The target is a GCN5-related N-acetyltransferase from Acetivibrio.

Target sequence: MYPLNIDGEELYLRDLKINDLPNLLKWYNNIDDFSLATGVYKPITLKEILERYFKCQSSSKDFFAGIYIRKSGEMIGVLKGWLDCEKDLSAWINSIIIDPGFQRKGYGSKTVNLFIRHVKECCNVKRVYLSVAEENFKGMSFWKQQSFREVKKISKDRDSVSKCKSIVIMCREI

Starting minibinder: EEFKILDDDDDDDEDDEVVRFILRRRLEYGGPELRRRLRADRELTRREIDDIIFDFLENFYLV

Folding the sequences together gives this model.
Amino acid sequence: MYPLNIDGEELYLRDLKINDLPNLLKWYNNIDDFSLATGVYKPITLKEILERYFKCQSSSKDFFAGIYIRKSGEMIGVLKGWLDCEKDLSAWINSIIIDPGFQRKGYGSKTVNLFIRHVKECCNVKRVYLSVAEENFKGMSFWKQQSFREVKKISKDRDSVSKCKSIVIMCREI
Amino acid sequence: EEFKILDDDDDDDEDDEVVRFILRRRLEYGGPELRRRLRADRELTRREIDDIIFDFLENFYLV
């Protein structure tokens, strides 16, 4: 796993540990709040979370970090993705989750700023990408406010009556 | 070490950069069948590439 241990003024990031997985399970199973950001539309088991965790552990380019309040030490979310510091000089944010009780306090934007500063300064990353479901209007608005712009839209083949319509890929040059 | 589908860029250089990044990552993630298809004697259509990317992002997005 790519180490993502970053200190900020109000928040810090630390690599996810096995003991943190019950919190992750709680957030992933909060389908009403997070399904558009995680793609989890059915209950997920701790075994399935553990399998995802170990897959990330086996990759030198994948990061999976907890987000913590510095003053209290409380874990309020997770940041997941991958990066390449050698060839592509690019990062991909797969998921950012902030616990609903900590939302709308600027923690999402502060996390993104910590991450971007770190990969720009320490990893020579020049571009950060992410993908957002088209119908995730809150996510689209948030990422635009973080200076991300749409660079590609991908639609699935039209054969399903209830399928996710499109995925929007967004980019920020740093 | 570039793959053949990325050597035949047509029109959109920005799209091709992100497509290369995703596909390179998809190959590193695994899938010997995908590796064979990308190195095979047949070029993938834009639609086939988009389907591969959509499925990858949907599954990777689920983590």

Every structure and outcome here is a computer prediction, and none has been measured.

## Mutant 1

In the binder's first helix, Arg24 forms a salt bridge with target Asp88 beside the like-charged Lys87, while Arg25 pairs with target Asp62 and rests on Trp82. What happens when p.Arg24Tyr and p.Arg25Leu remove both charges?

Result: Predicted affinity falls. Tyr24 finds no steady partner, and Leu25 keeps only Trp82. The lost salt bridges probably matter, though their costs cannot be separated. The starting sequence remains the working design.

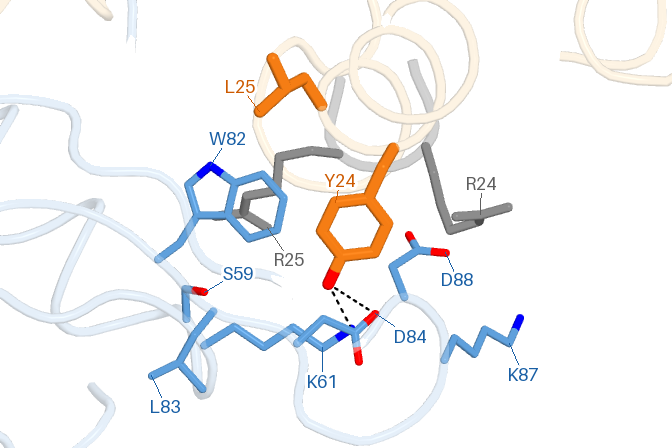
Substitutions p.Arg24Tyr and p.Arg25Leu near target Lys61, Trp82, Lys87 and Asp88, with old side chains gray, new ones orange and target residues blue. Here and below, any dashes link polar atoms that lie close in one sampled model; the discussion ignores those that don't recur across predictions.

## Mutant 2

Binder Phe21 lies against target Trp82, Asp88, Ser90, Ala91, Trp92 and Tyr129. How does p.Phe21Arg fare alongside p.Arg25His, at the Asp62 salt bridge?

Result: Predicted binding is essentially unchanged, and neither substitution is kept. The binder shifts, Arg21 pairs with Asp88, and His25 makes no lasting contact. The new arrangement may offset the lost packing.

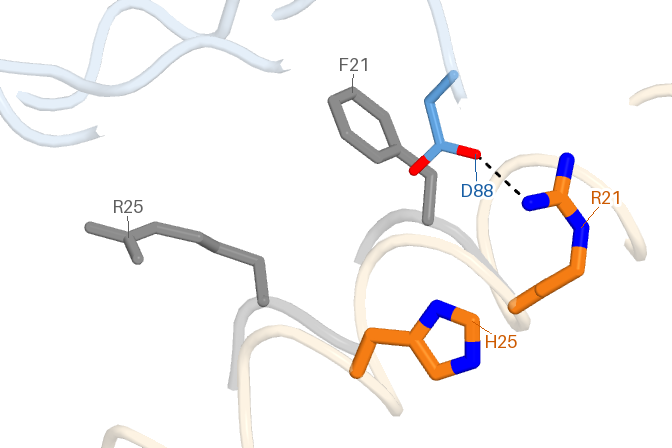
Substitutions p.Phe21Arg and p.Arg25His with target Asp88, the old binder overlaid on the new pose.

## Mutant 3

Binder Arg25 offers a charge to target Asp62 and a long side chain to Trp82. Can an aromatic ring stand in for it, through p.Arg25Phe?

Result: The mutant ranks lower. Phe25 touches target Trp82, Asp84 and Asp88, but the salt bridge is gone. A nonpolar ring seems a poor match for these acidic neighbors.

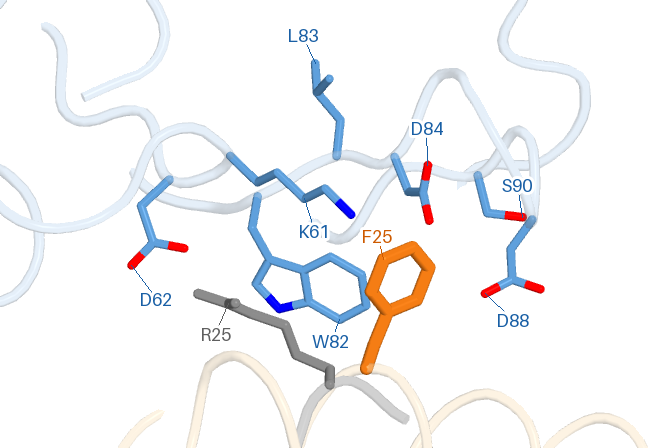
Substitution p.Arg25Phe near target Asp62, Trp82, Asp84 and Asp88.

## Mutant 4

Binder Phe21 sits among the target's aromatic residues, while Glu58, in the third helix, only grazes target Ile167. What do p.Phe21Tyr and p.Glu58Tyr do together?

Result: The predicted effect is negative. Tyr21 hydrogen-bonds to target Ser90, and Tyr58 meets target Ser162, Cys164 and Ile167. Elsewhere, salt bridges to target Lys61 and Lys152 disappear, which may outweigh those gains.

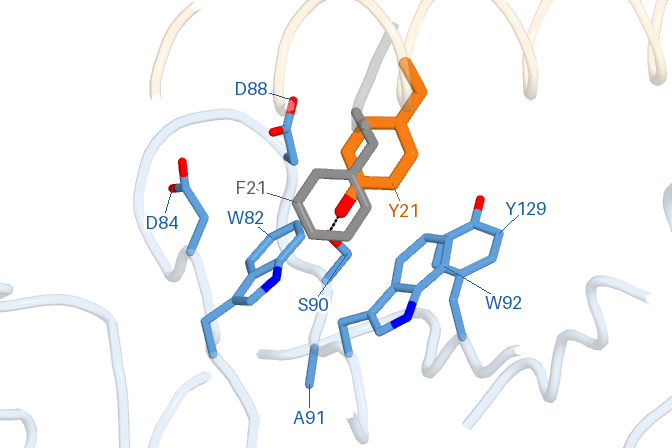
Substitution p.Phe21Tyr among target Trp82, Ser90, Trp92 and Tyr129.

## Mutant 5

In the binder's third helix, Phe56 has no stable target contact, and Phe60 leans on target Trp82 and Asn94. What follows from p.Phe56Arg with p.Phe60Tyr?

Result: Predicted binding is reduced, and the binder cannot be placed with confidence. There are no reliable contacts to explain why, or to single out either substitution.

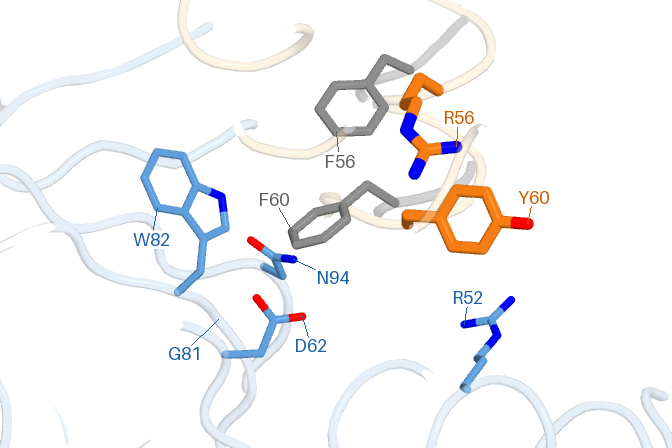
Substitutions p.Phe56Arg and p.Phe60Tyr near target Arg52, Trp82 and Asn94.

## Mutant 6

Would a short, neutral amide serve where binder Arg25 reaches target Asp62 and Trp82? The substitution is p.Arg25Asn.

Result: This mutant ranks lower, and its position on the target is uncertain. Asparagine lacks arginine's reach and charge, a plausible cause that the unreliable structure cannot confirm.

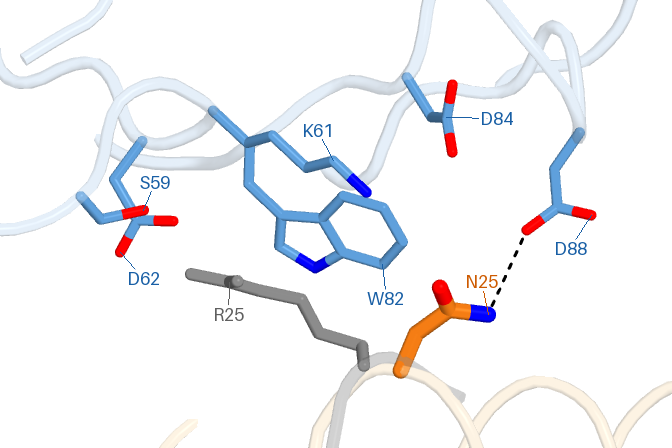
Substitution p.Arg25Asn near target Asp62, Trp82 and Asp88.

## Mutant 7

How does p.Arg25His behave alone at the contact with target Asp62 and Trp82, with binder Phe21 left in place?

Result: Predicted affinity falls. His25 retains Trp82 but misses Asp62, probably because it is shorter and mostly uncharged. This suggests that in mutant 2, Arg21 and the shifted pose made up for a loss.

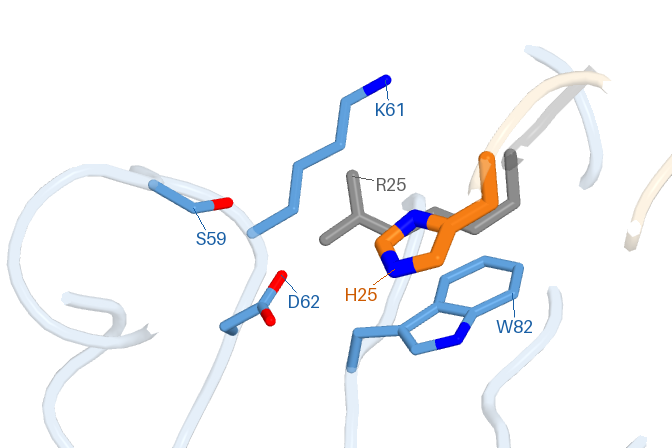
Substitution p.Arg25His near target Ser59, Lys61, Asp62 and Trp82.

## Mutant 8

Binder Asp15 touches target Lys152 without forming a salt bridge, and Phe21 covers the patch around target Trp92. What comes of p.Asp15Glu with p.Phe21Ile?

Result: Predicted binding is improved, and this becomes the working design. Glu15, one carbon longer, now forms the bridge to Lys152. Ile21 keeps target Trp82, Asp88, Trp92 and Tyr129. The added charge pair is a likely contributor, but neither substitution is isolated.

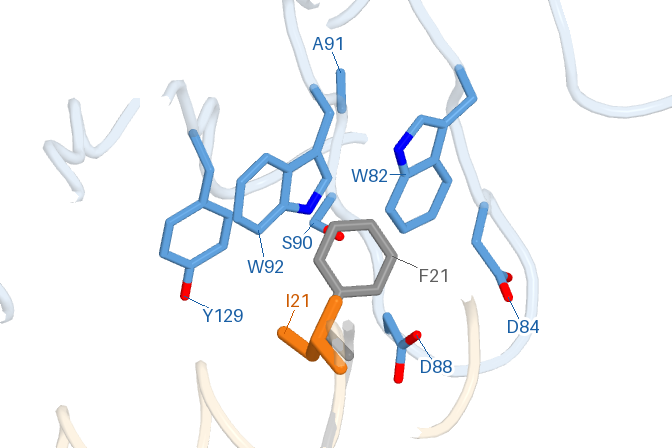
Substitution p.Phe21Ile among target Trp82, Asp88, Trp92 and Tyr129.

## Mutant 9

Binder Glu14 pairs with target Arg149 and touches Val151, close to the like-charged Glu173, while Glu15 pairs with target Lys152. What if p.Glu14Asp shortens one and p.Glu15Gln neutralizes the other?

Result: The pair is predicted to destabilize the complex. Neither new residue holds a steady contact, and binder Asp50 also loses its bridge to Lys152. Weaker charge pairing along this basic strand is the likely cause.

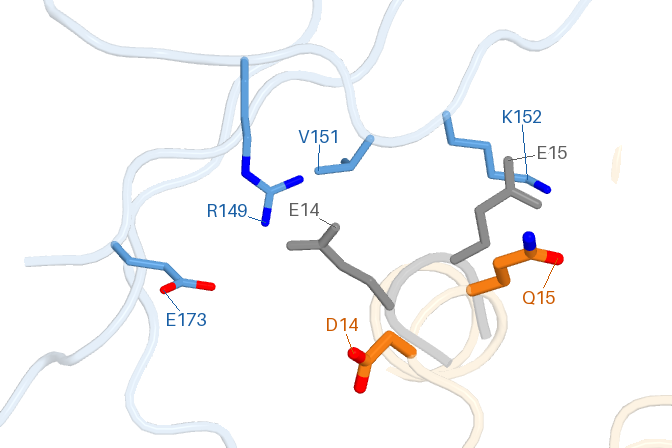
Substitutions p.Glu14Asp and p.Glu15Gln near target Arg149, Val151, Lys152 and Glu173.

## Mutant 10

Binder Glu17 sits near target Asp88, another negative charge, and Tyr61, in the binder's tail, rests on target Trp82 and Asn94. What is the effect of p.Glu17Ile with p.Tyr61Gly?

Result: Predicted affinity rises, and both substitutions join the working design. Ile17 just brushes target Tyr129, and Gly61 makes only light contacts. Binder Leu62, however, gains a backbone hydrogen bond with target Leu36 and packs against Ala133. Relieved repulsion, a more flexible tail, or both could be responsible.

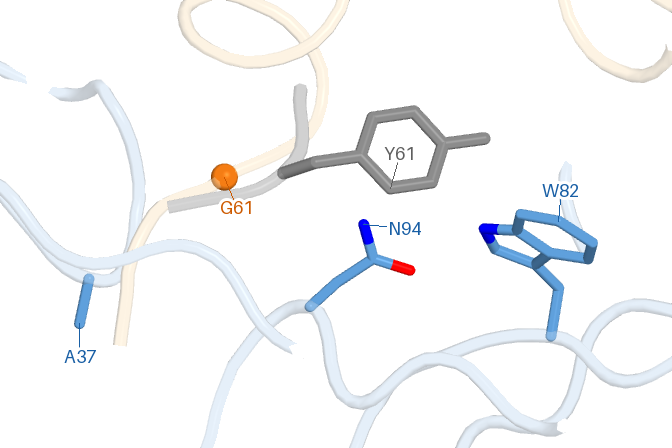
Substitution p.Tyr61Gly near target Ala37, Trp82 and Asn94.

## Mutant 11

Binder Asn59, in the third helix, has no regular partner on the target. Does the longer, charged side chain of p.Asn59Arg make a difference?

Result: Predicted binding stays about the same, so Asn59 remains. Arg59 finds no partner either, which suggests that this position lies outside the interface.

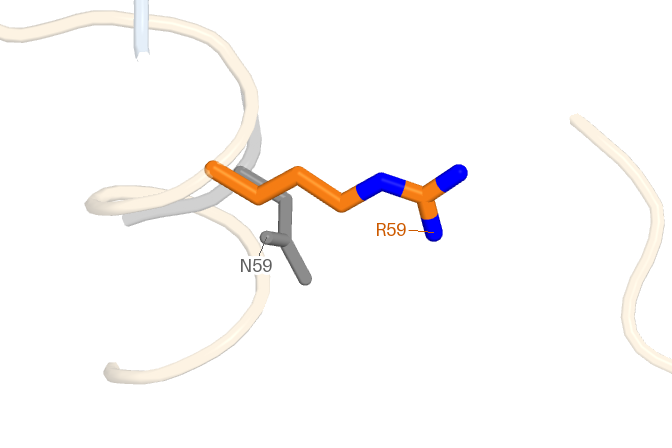
Substitution p.Asn59Arg, with no target residue close enough to show.

## Mutant 12

Binder Glu15 both touches target Lys152 and pairs with its charge. How does a large ring compare, in p.Glu15Trp?

Result: The predicted effect is negative. Trp15 spreads over target Lys152, Ile154 and Ile169, but the salt bridge is lost, as is binder Ile21's contact with target Trp92. Extra surface apparently does not repay these losses.

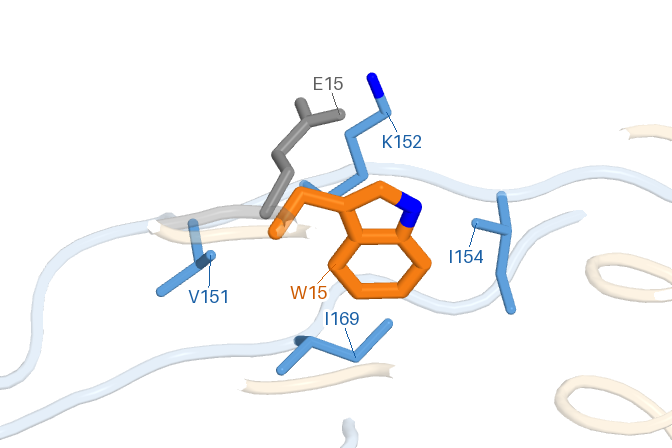
Substitution p.Glu15Trp near target Val151, Lys152, Ile154 and Ile169.

## Mutant 13

Binder Glu14 bridges to target Arg149, and binder Arg24 to target Asp88. What happens when p.Glu14Lys reverses one charge and p.Arg24Ala removes the other?

Result: Predicted affinity drops. Lys14 faces the positive Arg149, and Ala24 has no steady contact. Repulsion and the missing salt bridges could each contribute.

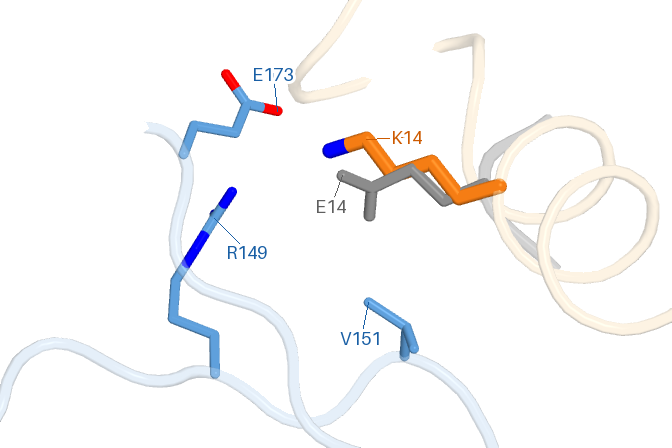
Substitution p.Glu14Lys near target Arg149, Val151 and Glu173.

## Mutant 14

Binder Glu15 pairs with target Lys152. Binder Arg25 now hydrogen-bonds to target Ser59 as well as meeting Asp62 and Trp82. Where does p.Glu15Phe with p.Arg25Lys rank?

Result: It ranks below the working design. Phe15 loses hold of the target, while Lys25 preserves the Asp62 and Trp82 contacts but not the hydrogen bond. Given mutant 12, losing Glu15 is a likely cause, though lysine may carry its own cost.

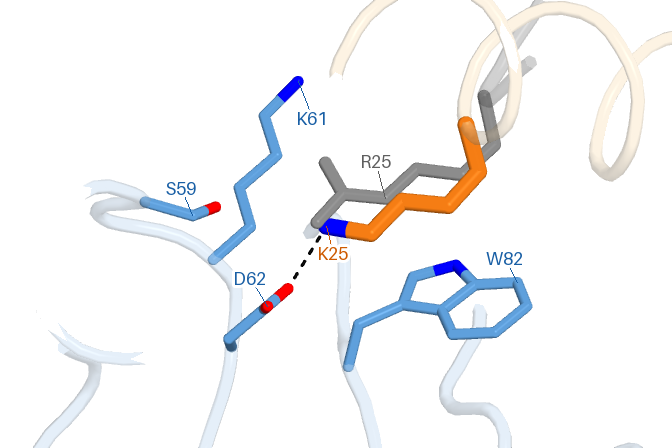
Substitution p.Arg25Lys near target Ser59, Asp62 and Trp82.

## Mutant 15

Binder Ile21 nestles against target Trp82, Asp88, Trp92 and Tyr129. What does a hydroxyl-bearing ring do here, with p.Ile21Tyr alone?

Result: Predicted binding is about unchanged, and Ile21 stays. Tyr21 adds hydrogen bonds to Trp82 and the backbone of target Ser90, while the binder's third helix loses some packing. The site seems to accept either shape, hinting that Tyr58 was the liability in mutant 4, although the backgrounds differ.

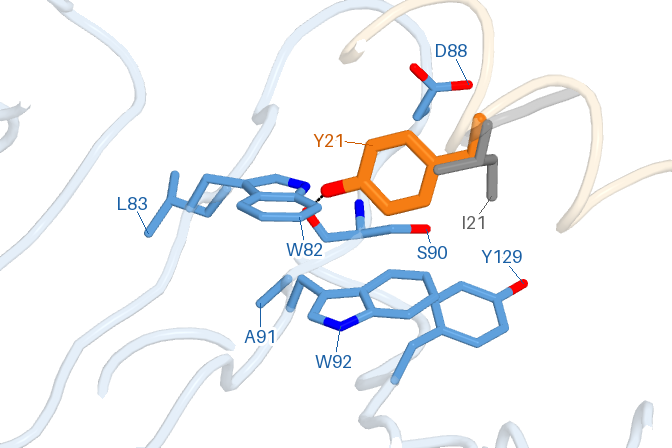
Substitution p.Ile21Tyr among target Trp82, Ser90, Trp92 and Tyr129.

## Mutant 16

Binder Phe60 lies against target Trp82 and Asn94 at the end of the third helix. What happens when p.Phe60Glu exchanges the ring for an acid?

Result: The substitution is predicted to stabilize the complex and enters the working design. Glu60 gives up the packing and hydrogen-bonds to Asn94. A carboxylate probably suits that polar amide better than a phenyl ring does.

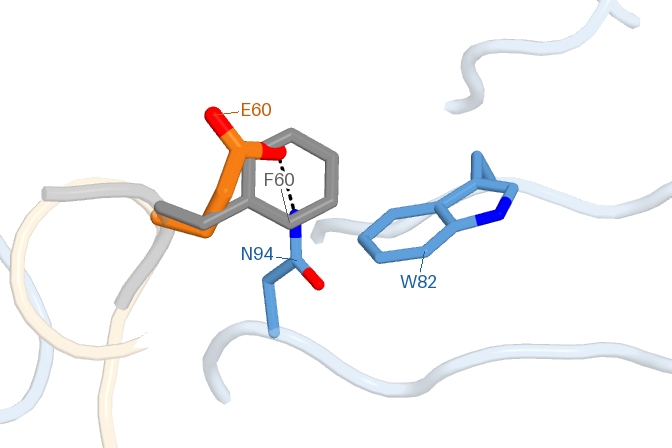
Substitution p.Phe60Glu beside target Trp82 and Asn94.

## Mutant 17

Binder Glu15 pairs with target Lys152, and Leu57 fits against the nonpolar target residues Trp92, Ile167 and Ile169. How do p.Glu15Tyr and p.Leu57Ser fare?

Result: Predicted binding is reduced. Tyr15 touches target Lys152 and Ile154 without a salt bridge, and Ser57 trades its hydrophobic contacts for a hydrogen bond to target Ser131. Either loss could account for the drop.

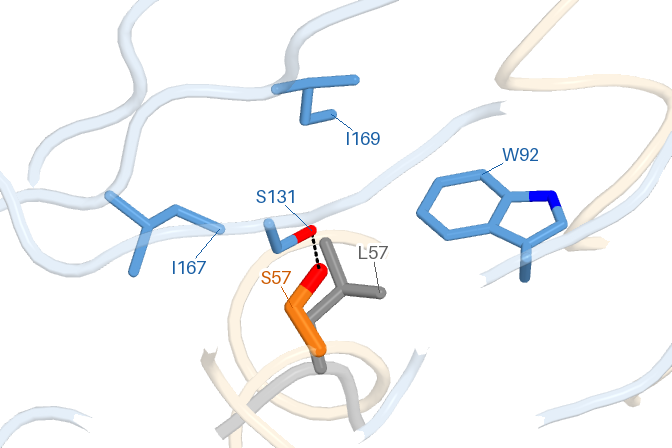
Substitution p.Leu57Ser near target Trp92, Ser131, Ile167 and Ile169.

## Mutant 18

Binder Glu14 pairs with target Arg149, near Glu173. What does p.Glu14Asp do when binder Glu15 is left intact?

Result: Predicted affinity holds level, and Glu14 is retained. Asp14 keeps the salt bridge and touches target Val151, so charge seems to matter more than length. This points toward Gln15 as the problem in mutant 9, albeit in an earlier background.

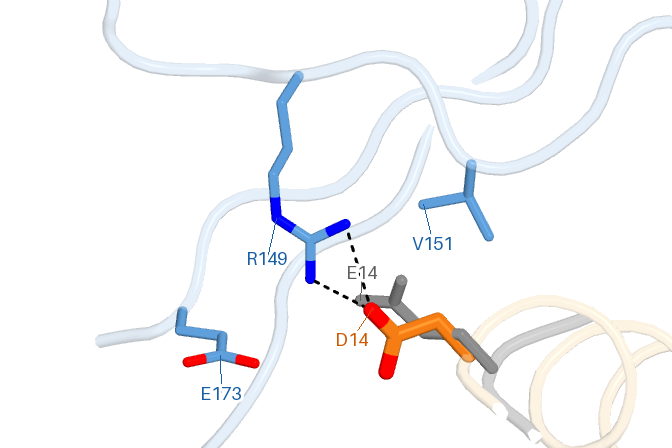
Substitution p.Glu14Asp near target Arg149, Val151 and Glu173.

## Mutant 19

Binder Phe54, in the third helix, contacts target Ile154 through Lys156, Ser162, and Cys164 through Ile167. Can a smaller hydrophobic side chain do the job, with p.Phe54Val?

Result: The mutant ranks lower. Val54 reaches only Lys156, and the binder shifts on the target. Valine is probably too small to fill the space the ring occupied.

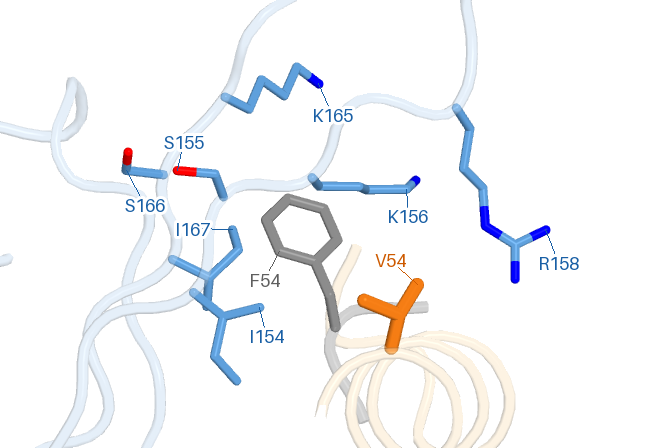
Substitution p.Phe54Val near target Ile154, Lys156, Ser166 and Ile167.

## What the target favors

The best design is mutant 16, which carries p.Asp15Glu, p.Glu17Ile, p.Phe21Ile, p.Phe60Glu and p.Tyr61Gly. It ranks far above the start in predicted binding, and its interface is modelled with confidence.

Final sequence: EEFKILDDDDDDDEEDIVVRIILRRRLEYGGPELRRRLRADRELTRREIDDIIFDFLENEGLV

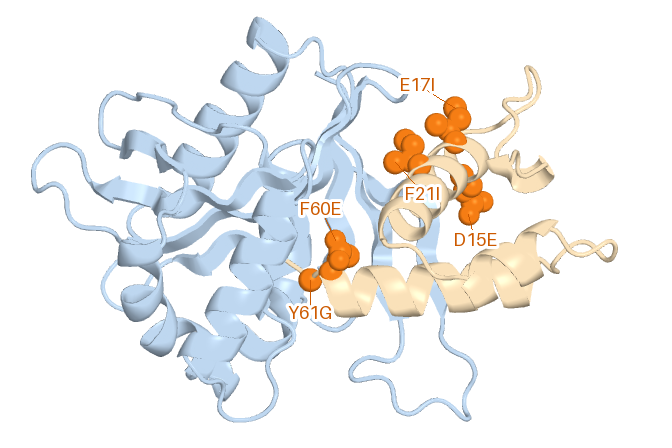
The final complex, with the target pale blue, the binder pale orange and side chains that differ from the start as orange spheres.

The predictions favor a hydrophobic center bordered by matched charges. Binder Val18, Ile21, Ile22 and Leu57 gather on target Trp92, and position 21 takes isoleucine or tyrosine about equally well. Binder Phe54 supplies a large ring to the target segments around Ile154 and Ile167.

Around this center, the predictions favor either acid at binder position 14 for target Arg149, glutamate at 15 for Lys152, and arginine at 25 for Asp62 and Trp82. Arg24 facing target Asp88 also looks worth keeping, though it is never changed alone. Toward the tail, glutamate at 60 suits target Asn94, and binder Leu62 and Val63 make backbone hydrogen bonds to the target. Isoleucine at 17 and glycine at 61 are supported only as a pair.

The predictions argue against shrinking Phe54 and against replacing Glu15 or Arg25 with uncharged side chains, even ones that add packing. On evidence from paired substitutions only, they also discourage a positive charge at 14 and a small polar residue at 57.